# Single edits in a nanobody designed against ribonuclease VapC

The target is VapC, a ribonuclease of the kind found in prokaryotic toxin-antitoxin systems. The site spans helices and neighboring loops, where a cluster of acidic side chains lies beside a hydrophobic patch.

Target sequence: MTSIILDASALLAMLRDEPGGDKVADVLIDSHMCVVNLAEVTGHFVHNDMPPREVDAMLHPLPVTFVAADAELARVAGHLRAATSEAGLSLGDRFCLALAMREGWPAWTADRQWASVAAKIGVDVVVIR

Starting nanobody: EVQLVESGGGLVQAGGSLRLFCAASGFIFIVWMFAWLRQAPGKRREWVADIGRLGRTNYADSVKDRFTISRDNAKNTVSLQMNSLKPEDTAIYFCARRKSRAGGGRTYDESDYDYWGQGTQVTVSS

A model of the two together, with the target as the first chain:
């Protein structure tokens, strides 16, 4: 059993049939995502003119465990700003990394910039390409 | 274990229609792409159509406007509606699970697919 934390970009790559999406599909049943990153994925489809009801219906059957963000997780995401800001990681990215740190599980992303911060913060990062 | 099982093949007159089905099991259907391919006797296997995770479709030029690929995520099935059939459409038709890759595979490349059905014969009489 190999639990992972998904970034929004990784889930989008799978859903949009992009390179690296097959790797995500293979492990999706063991995946977890912070609700902040769920909001990013949902917003992506809404921004691209998918009705909100259809977005929810598409995401609901996916075997991803969505994890609520509490104040402790938010503080850790805030603590990560200094180590991650030069790589351009967003607040949502830092929530994904904060969850990965808390659980001790690898963070999966399509964003190659995450590789440069992995060692600094002690999070195992998988770039799906 | 992963299975793709085609059905619906048969003999049909030129100009007729036929609907193929592919039943999928042993994996999470909704998170994968699928394709139909075909192989006529003595010819190389060719790509016919594919369908993405969100239902985006692509077709070979030889079948566009005549064939429609669709997926039913509730029933774990992929379908190929074939209209205006020609003798040149005679082939064994295969359902396959398609990989994502850069450059969009509009030509047949065996490495684009990881699981195959056994195939179903379609014969179009002149």
């Amino acid at each position: 059993m190999t639990s992972i934390i998904l970034d929004a970009s990784a889930l989008l790559a799978m859903l949009r049939d992009e390179p690296g999406g097959d790797k995500v599909a293979d492990v999706l049943i063991d995946s977890h995502m912070c609700v902040v990153n769920l909001a990013e994925v949902t917003g992506h489809f809404v921004h691209n003119d998918m009705p909100p009801r259809e977005v929810d219906a598409m995401l609901h059957p996916l075997p991803v465990t969505f994890v609520a963000a509490d104040a402790e997780l938010a503080r850790v995401a805030g603590h990560l700003r200094a180590a991650t800001s030069e790589a351009g990681l967003s607040l949502g990215d830092r929530f994904c990394l904060a969850l990965a740190m808390r659980e001790g599980w690898p963070a999966w992303t399509a964003d190659r910039q995450w590789a440069s911060v992995a060692a600094k913060i002690g999070v195992d990062v998988v770039v799906i390409r | 274990e992963v299975q793709l099982v085609e059905s619906g093949g048969g003999l049909v007159q030129a100009g007729g229609s036929l609907r193929l089905f592919c039943a999928a099991s042993g994996f999470i259907f909704i998170v994968w792409m699928f394709a139909w391919l075909r192989q006529a006797p003595g010819k190389r296997r060719e790509w016919v159509a594919d369908i993405g995770r969100l239902g985006r479709t692509n077709y070979a030029d030889s079948v566009k406007d005549r064939f429609t690929i669709s997926r039913d995520n509730a029933k774990n099935t992929v379908s190929l509606q074939m209209n205006s059939l020609k003798p040149e459409d005679t082939a064994i038709y295969f359902c396959a699970r398609r990989k994502s890759r850069a450059g969009g595979g509009r030509t047949y490349d065996e490495s684009d697919y990881d699981y195959w059905g056994q195939g179903t014969q379609v014969t179009v009489s002149s």

Numbering runs sequentially along each chain and follows no antibody scheme. All structures here are predicted, and every effect on binding is computed from them rather than measured.

In the starting model, the nanobody's CDR1 covers both kinds of surface. Its Ile28 rests on target Ile29 and Pro63, its Ile30 on Pro61 and Leu62, and its Val31 on Met14, Ala25 and Leu28. Its Trp32 lies over Asp22, Ala25 and Asp26, and its Met33 meets Asp17. In CDR2, Arg53 forms salt bridges with target Asp17 and Asp22, while Leu54 sits among hydrophobic side chains. CDR3 reaches target Asp22 through Ser100.

Each mutant carries one nanobody edit and is compared with the current lead, the best design up to that point.

## Ile30Tyr

Ile30Tyr is predicted to weaken binding greatly. In CDR1, isoleucine lies against target Pro61 and Leu62, whereas the tyrosine mutant cannot be placed reliably on the target. A long ring with a polar tip may fit this nonpolar loop poorly. Ile30 stays.

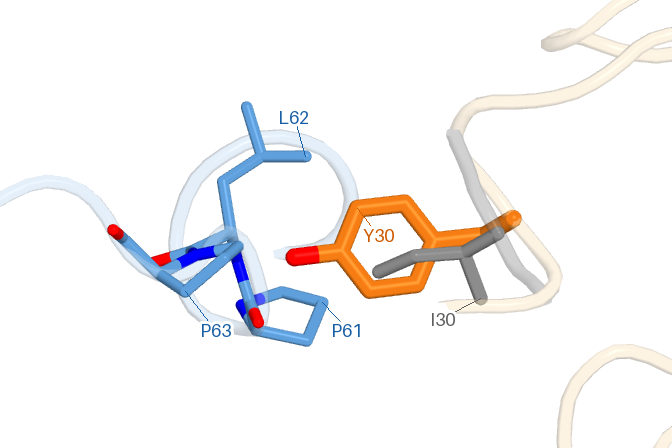
Ile30Tyr overlaid on the earlier pose near target Pro61, Leu62 and Pro63, with the old side chain gray, the new one orange and target residues blue. Each close-up shows one of several predicted models, with close polar atoms joined by dashes; the text counts only contacts that most of the models share.

## Ser100Ile

For Ser100Ile in CDR3, the predicted effect is strongly negative. Serine hydrogen bonds to target Asp22 through both its backbone and its side chain. The mutant has no trustworthy binding geometry, but isoleucine would remove the hydroxyl and put greasy bulk beside a carboxylate.

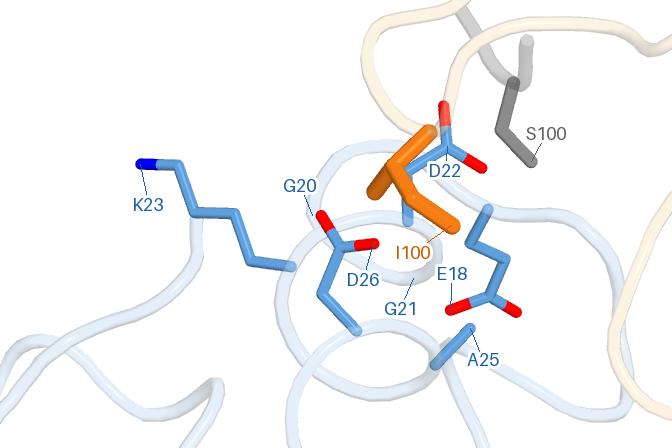
Ser100Ile superimposed on the earlier pose, with target Glu18, Asp22 and Asp26.

## Ser100Pro

Predicted affinity decreases sharply with Ser100Pro. Proline has neither a backbone NH nor a hydroxyl, so it could donate neither of serine's hydrogen bonds to target Asp22. This is an inference from chemistry, since the mutant's placement is uncertain.

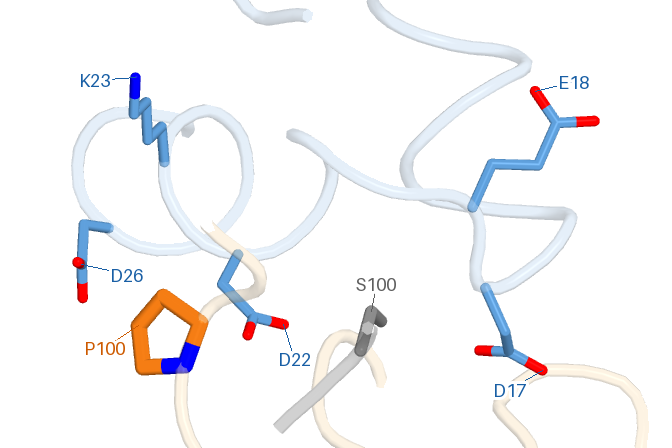
Ser100Pro laid over the earlier pose beside target Asp17, Glu18 and Asp22.

## Ser100Glu

The Ser100Glu mutant is predicted to bind much more weakly. No dependable complex emerges. Replacing a hydrogen bond donor with a negative charge next to target Asp22 probably invites repulsion from the acidic cluster.

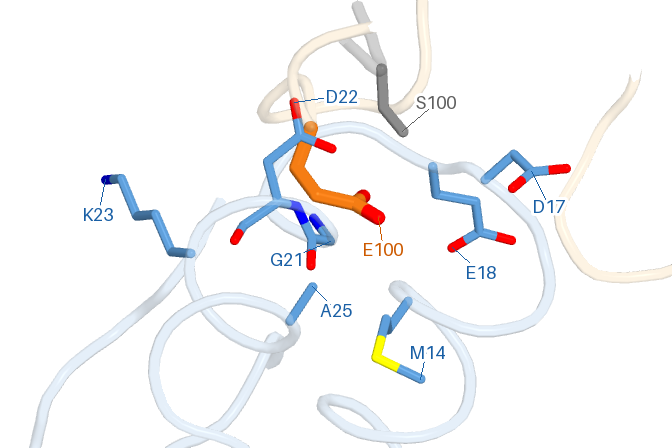
Ser100Glu overlaid on the earlier pose among target Asp17, Glu18 and Asp22.

## Ser100Asn

Ser100Asn is expected to hurt, though less severely than the preceding edits. Asparagine is fairly small and can donate hydrogen bonds, so it may partly substitute for serine at target Asp22. The model is too uncertain to confirm that, and serine stays.

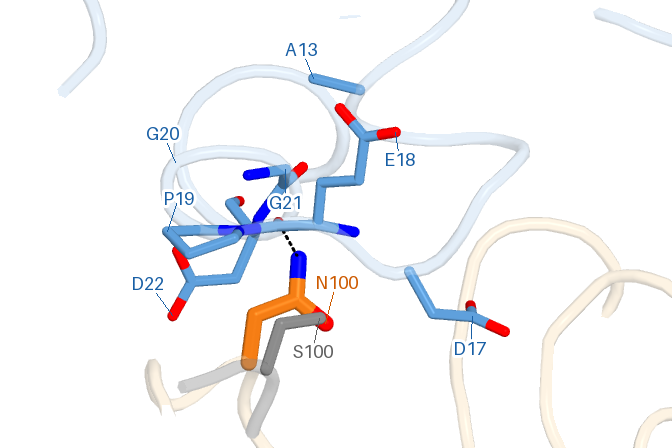
Ser100Asn with target Asp17, Glu18 and Asp22.

## Ser100Ala

Ser100Ala has a large negative predicted effect. Alanine removes only the hydroxyl that bonds to target Asp22, yet the mutant finds no convincing pose. Small size alone seems insufficient here. The starting design remains the current lead.

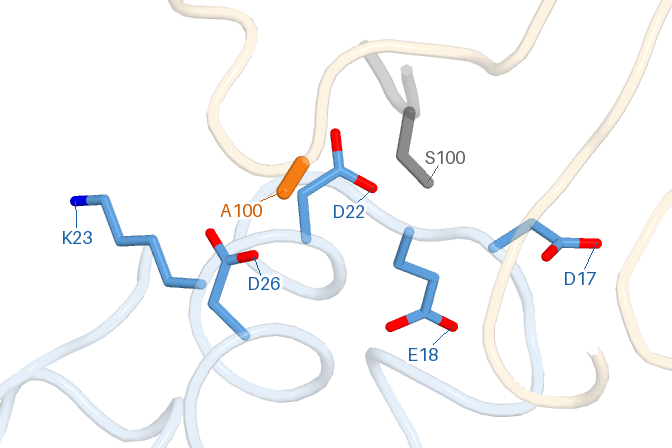
Ser100Ala placed on the earlier pose near target Asp17, Glu18 and Asp22.

## Trp32Arg

With Trp32Arg in CDR1, predicted affinity increases greatly. Tryptophan lies across target Asp22, Ala25 and Asp26, while arginine keeps the Ala25 contact and forms a salt bridge with Asp26. Its aliphatic stem can still pack, and its positive tip plausibly suits this acidic helix better than a neutral ring does.

The gain comes even though nanobody Ile28 loses touch with target Pro63, and nanobody Val31 with target Leu28. This mutant becomes the current lead.

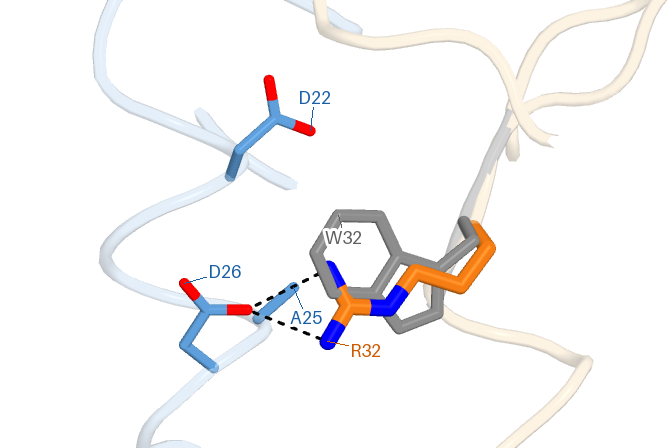
Trp32Arg beside target Asp22, Ala25 and Asp26.

## Ser100Ala

Made with Arg32 in place, Ser100Ala is again predicted to weaken binding severely. Serine here bonds to the backbone of target Glu18 as well as to Asp22, and the alanine mutant yields no reliable complex. The new salt bridge apparently cannot make up for the missing hydroxyl.

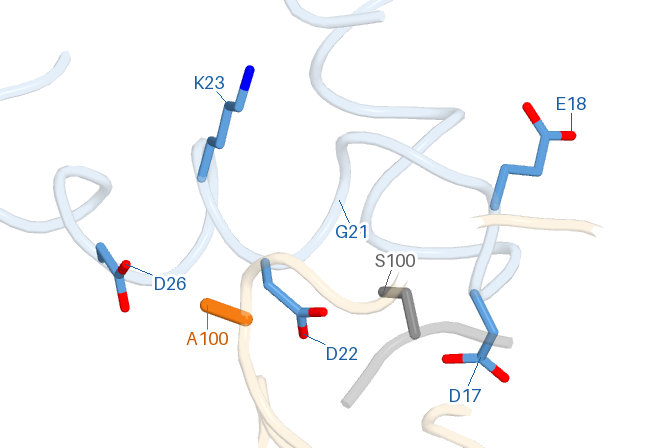
Ser100Ala overlaid on the earlier pose, with target Glu18, Gly21 and Asp22.

## Arg98Tyr

Arg98Tyr in CDR3 is expected to hurt badly. The arginine only grazes target Asp22 and the mutant's position is unresolved, so direct contacts do not explain the loss. Arg98 may support the loop's shape or supply useful positive charge, and it is retained.

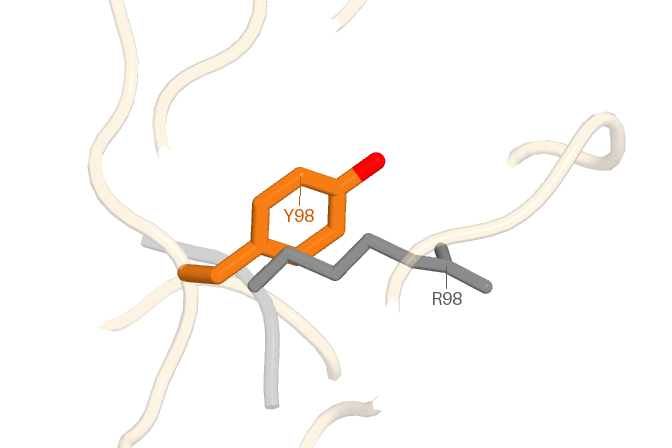
Arg98Tyr, with no target residue near enough to draw.

## Val31Ala

The Val31Ala mutant is predicted to bind more tightly. Both side chains touch target Met14 and Ala25, so the contacts offer no clear reason. Perhaps a lone methyl group lets CDR1 settle more comfortably against the helices. Ala31 joins Arg32 in the current lead.

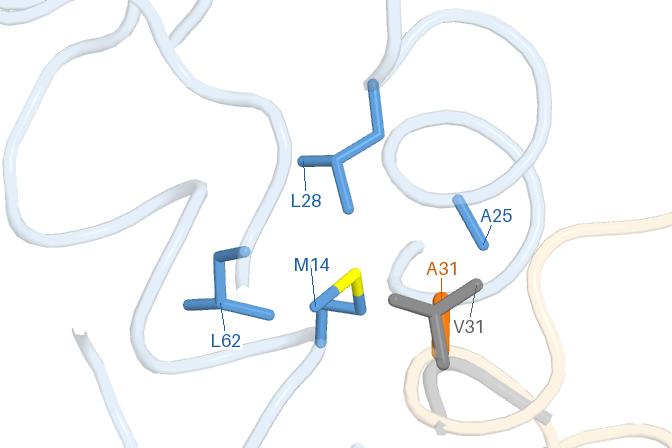
Val31Ala among target Met14, Ala25, Leu28 and Leu62.

## Ser100Arg

Predicted affinity decreases steeply for Ser100Arg. In the current lead, serine rests against target Asp17 and bonds to Asp22 through its backbone, whereas arginine holds no consistent contact. Nanobody Arg101 picks up a contact with target Asp17, but nanobody Arg53 loses its salt bridge to Asp22. Even beside acids, a positive charge seems to help only where the side chain fits.

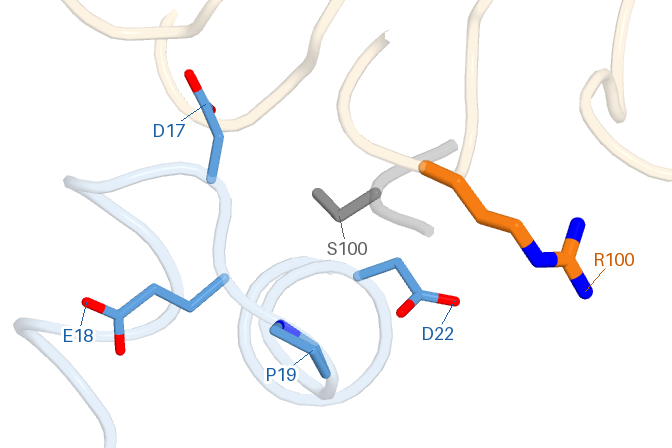
Ser100Arg near target Asp17, Glu18, Pro19 and Asp22.

## Ala31Lys

The predicted effect of Ala31Lys is strongly negative. Alanine tucks against target Met14 and Ala25, and the lysine mutant has no credible pose. A long, charged side chain probably overfills this nonpolar spot, in keeping with alanine's advantage over valine.

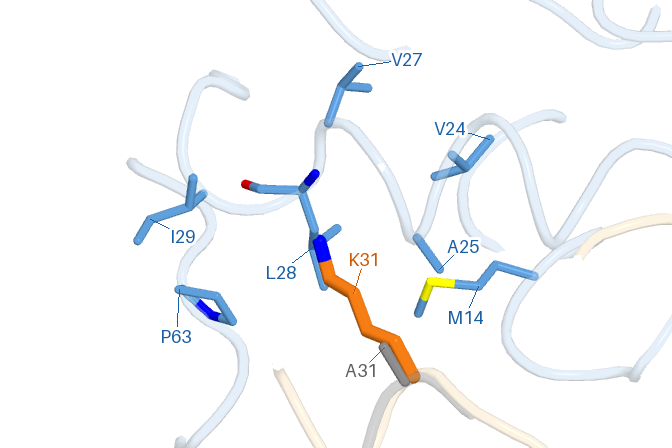
Ala31Lys superimposed on the earlier pose near target Met14, Ala25 and Leu28.

## Ser100Met

Ser100Met is predicted to weaken binding substantially. Methionine lies against target Asp22, Ala25 and Asp26, giving up serine's Asp17 contact and backbone hydrogen bond. Nanobody Arg101 now makes a backbone bond to Asp22, and nanobody Leu54 reaches target Arg16.

Meanwhile, CDR1 loses contacts: its Ala31 leaves target Met14 and Ala25, and its Arg32 leaves Ala25. Methionine appears to compete for surface that CDR1 already uses, and the edit is dropped.

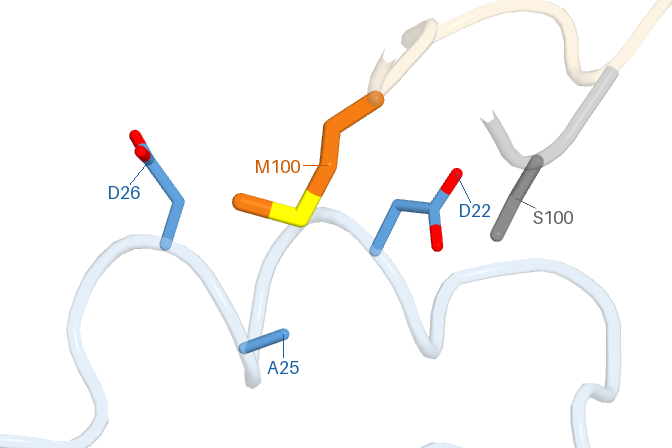
Ser100Met with the old binder laid onto the new pose, beside target Asp22, Ala25 and Asp26.

## Ser100Tyr

The Ser100Tyr mutant is predicted to bind far more weakly. Its placement is unreliable, but an aromatic ring is probably too large for serine's space by target Asp17 and Asp22. Tyrosine does have a hydroxyl, though it sits much farther from the backbone.

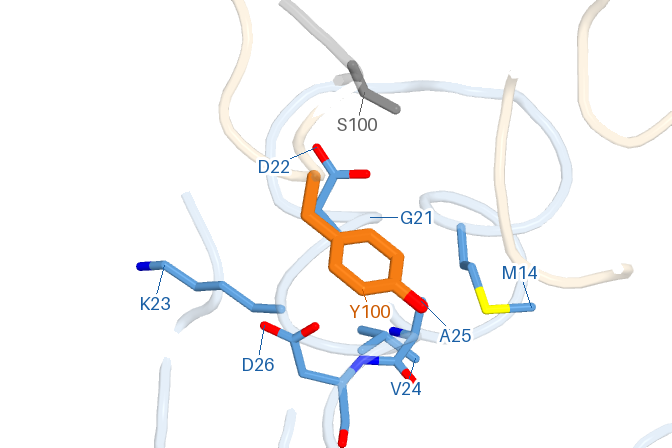
Ser100Tyr overlaid on the earlier pose near target Asp22, Ala25 and Asp26.

## Lys99Leu

Lys99Leu in CDR3 is expected to help. Lysine only brushes target Asp22, while leucine packs against it. Removing a positive charge near an acid may look costly, but this lysine forms no salt bridge with the target, so closer packing plausibly matters more. Leu99 is carried into the current lead.

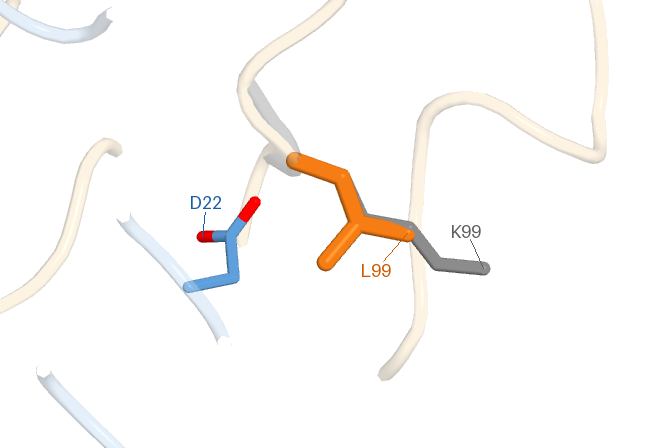
Lys99Leu next to target Asp22.

## Leu99Phe

Predicted affinity decreases with Leu99Phe. Both residues lie against target Asp22, so the contacts leave the difference unexplained. Leucine's compact, branched shape may fit better than a rigid ring, and it is kept.

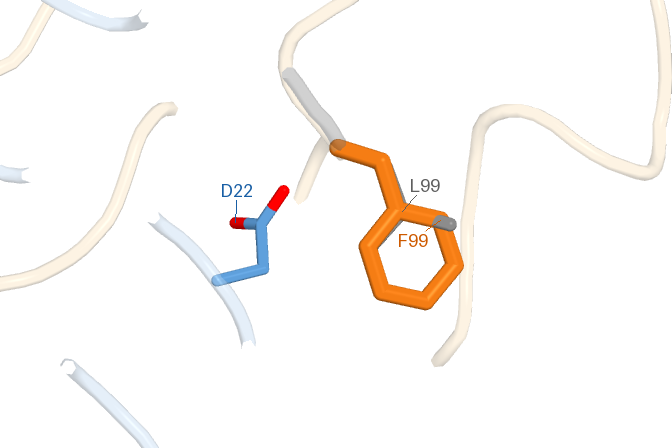
Leu99Phe beside target Asp22.

## Leu54Pro

Leu54Pro in CDR2 has a strongly negative predicted effect. Leucine nestles against target Leu15, Phe45 and Met58, whereas the proline mutant gives no dependable complex. Proline probably cannot reach across that hydrophobic patch, and it may also distort the loop carrying nanobody Arg53.

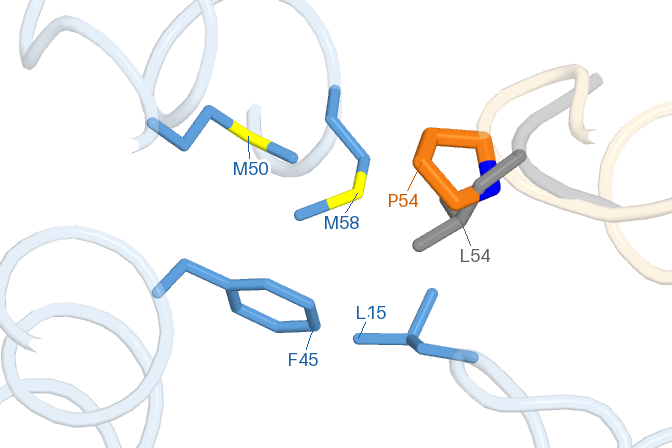
Leu54Pro with target Leu15, Phe45, Met50 and Met58.

## The resulting design

The best design combines Trp32Arg, Val31Ala and Lys99Leu. It is predicted to bind far more tightly than the start, and its interface is modelled with confidence.

Final nanobody: EVQLVESGGGLVQAGGSLRLFCAASGFIFIARMFAWLRQAPGKRREWVADIGRLGRTNYADSVKDRFTISRDNAKNTVSLQMNSLKPEDTAIYFCARRLSRAGGGRTYDESDYDYWGQGTQVTVSS

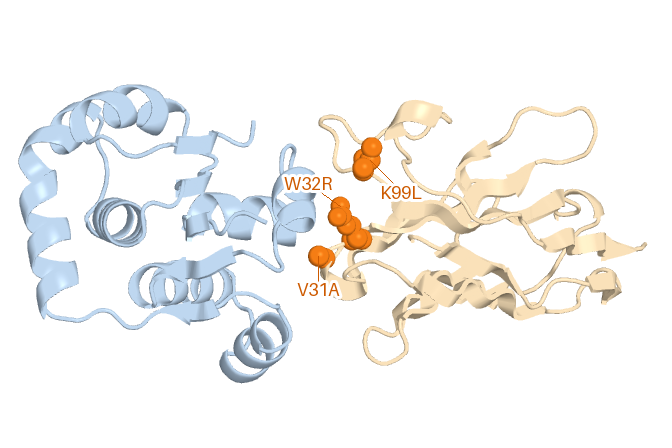
The whole final complex, with the target pale blue, the nanobody pale orange and side chains that differ from the start as orange spheres.

## What VapC wants from a binder

The predictions favor well-placed arginines facing the acidic cluster. Nanobody Arg53 pairs with target Asp17 and Asp22, and nanobody Arg32 with Asp26. They also favor keeping the nanobody's Arg98 over tyrosine, despite its marginal contact.

On the hydrophobic side, the favored design uses aliphatic residues: Ile28 and Ile30 along the target's Pro61 to Pro63 loop, and Leu54 against target Leu15, Phe45 and Met58. Nanobody position 31 does best with a small alanine, and position 99 with leucine packed on target Asp22.

At nanobody position 100, serine outperforms every replacement tried, probably because it is both small and polar and lets the backbone bond to target Asp22. The predictions argue against changing it, and against tyrosine at 30, lysine at 31, proline at 54 and phenylalanine at 99.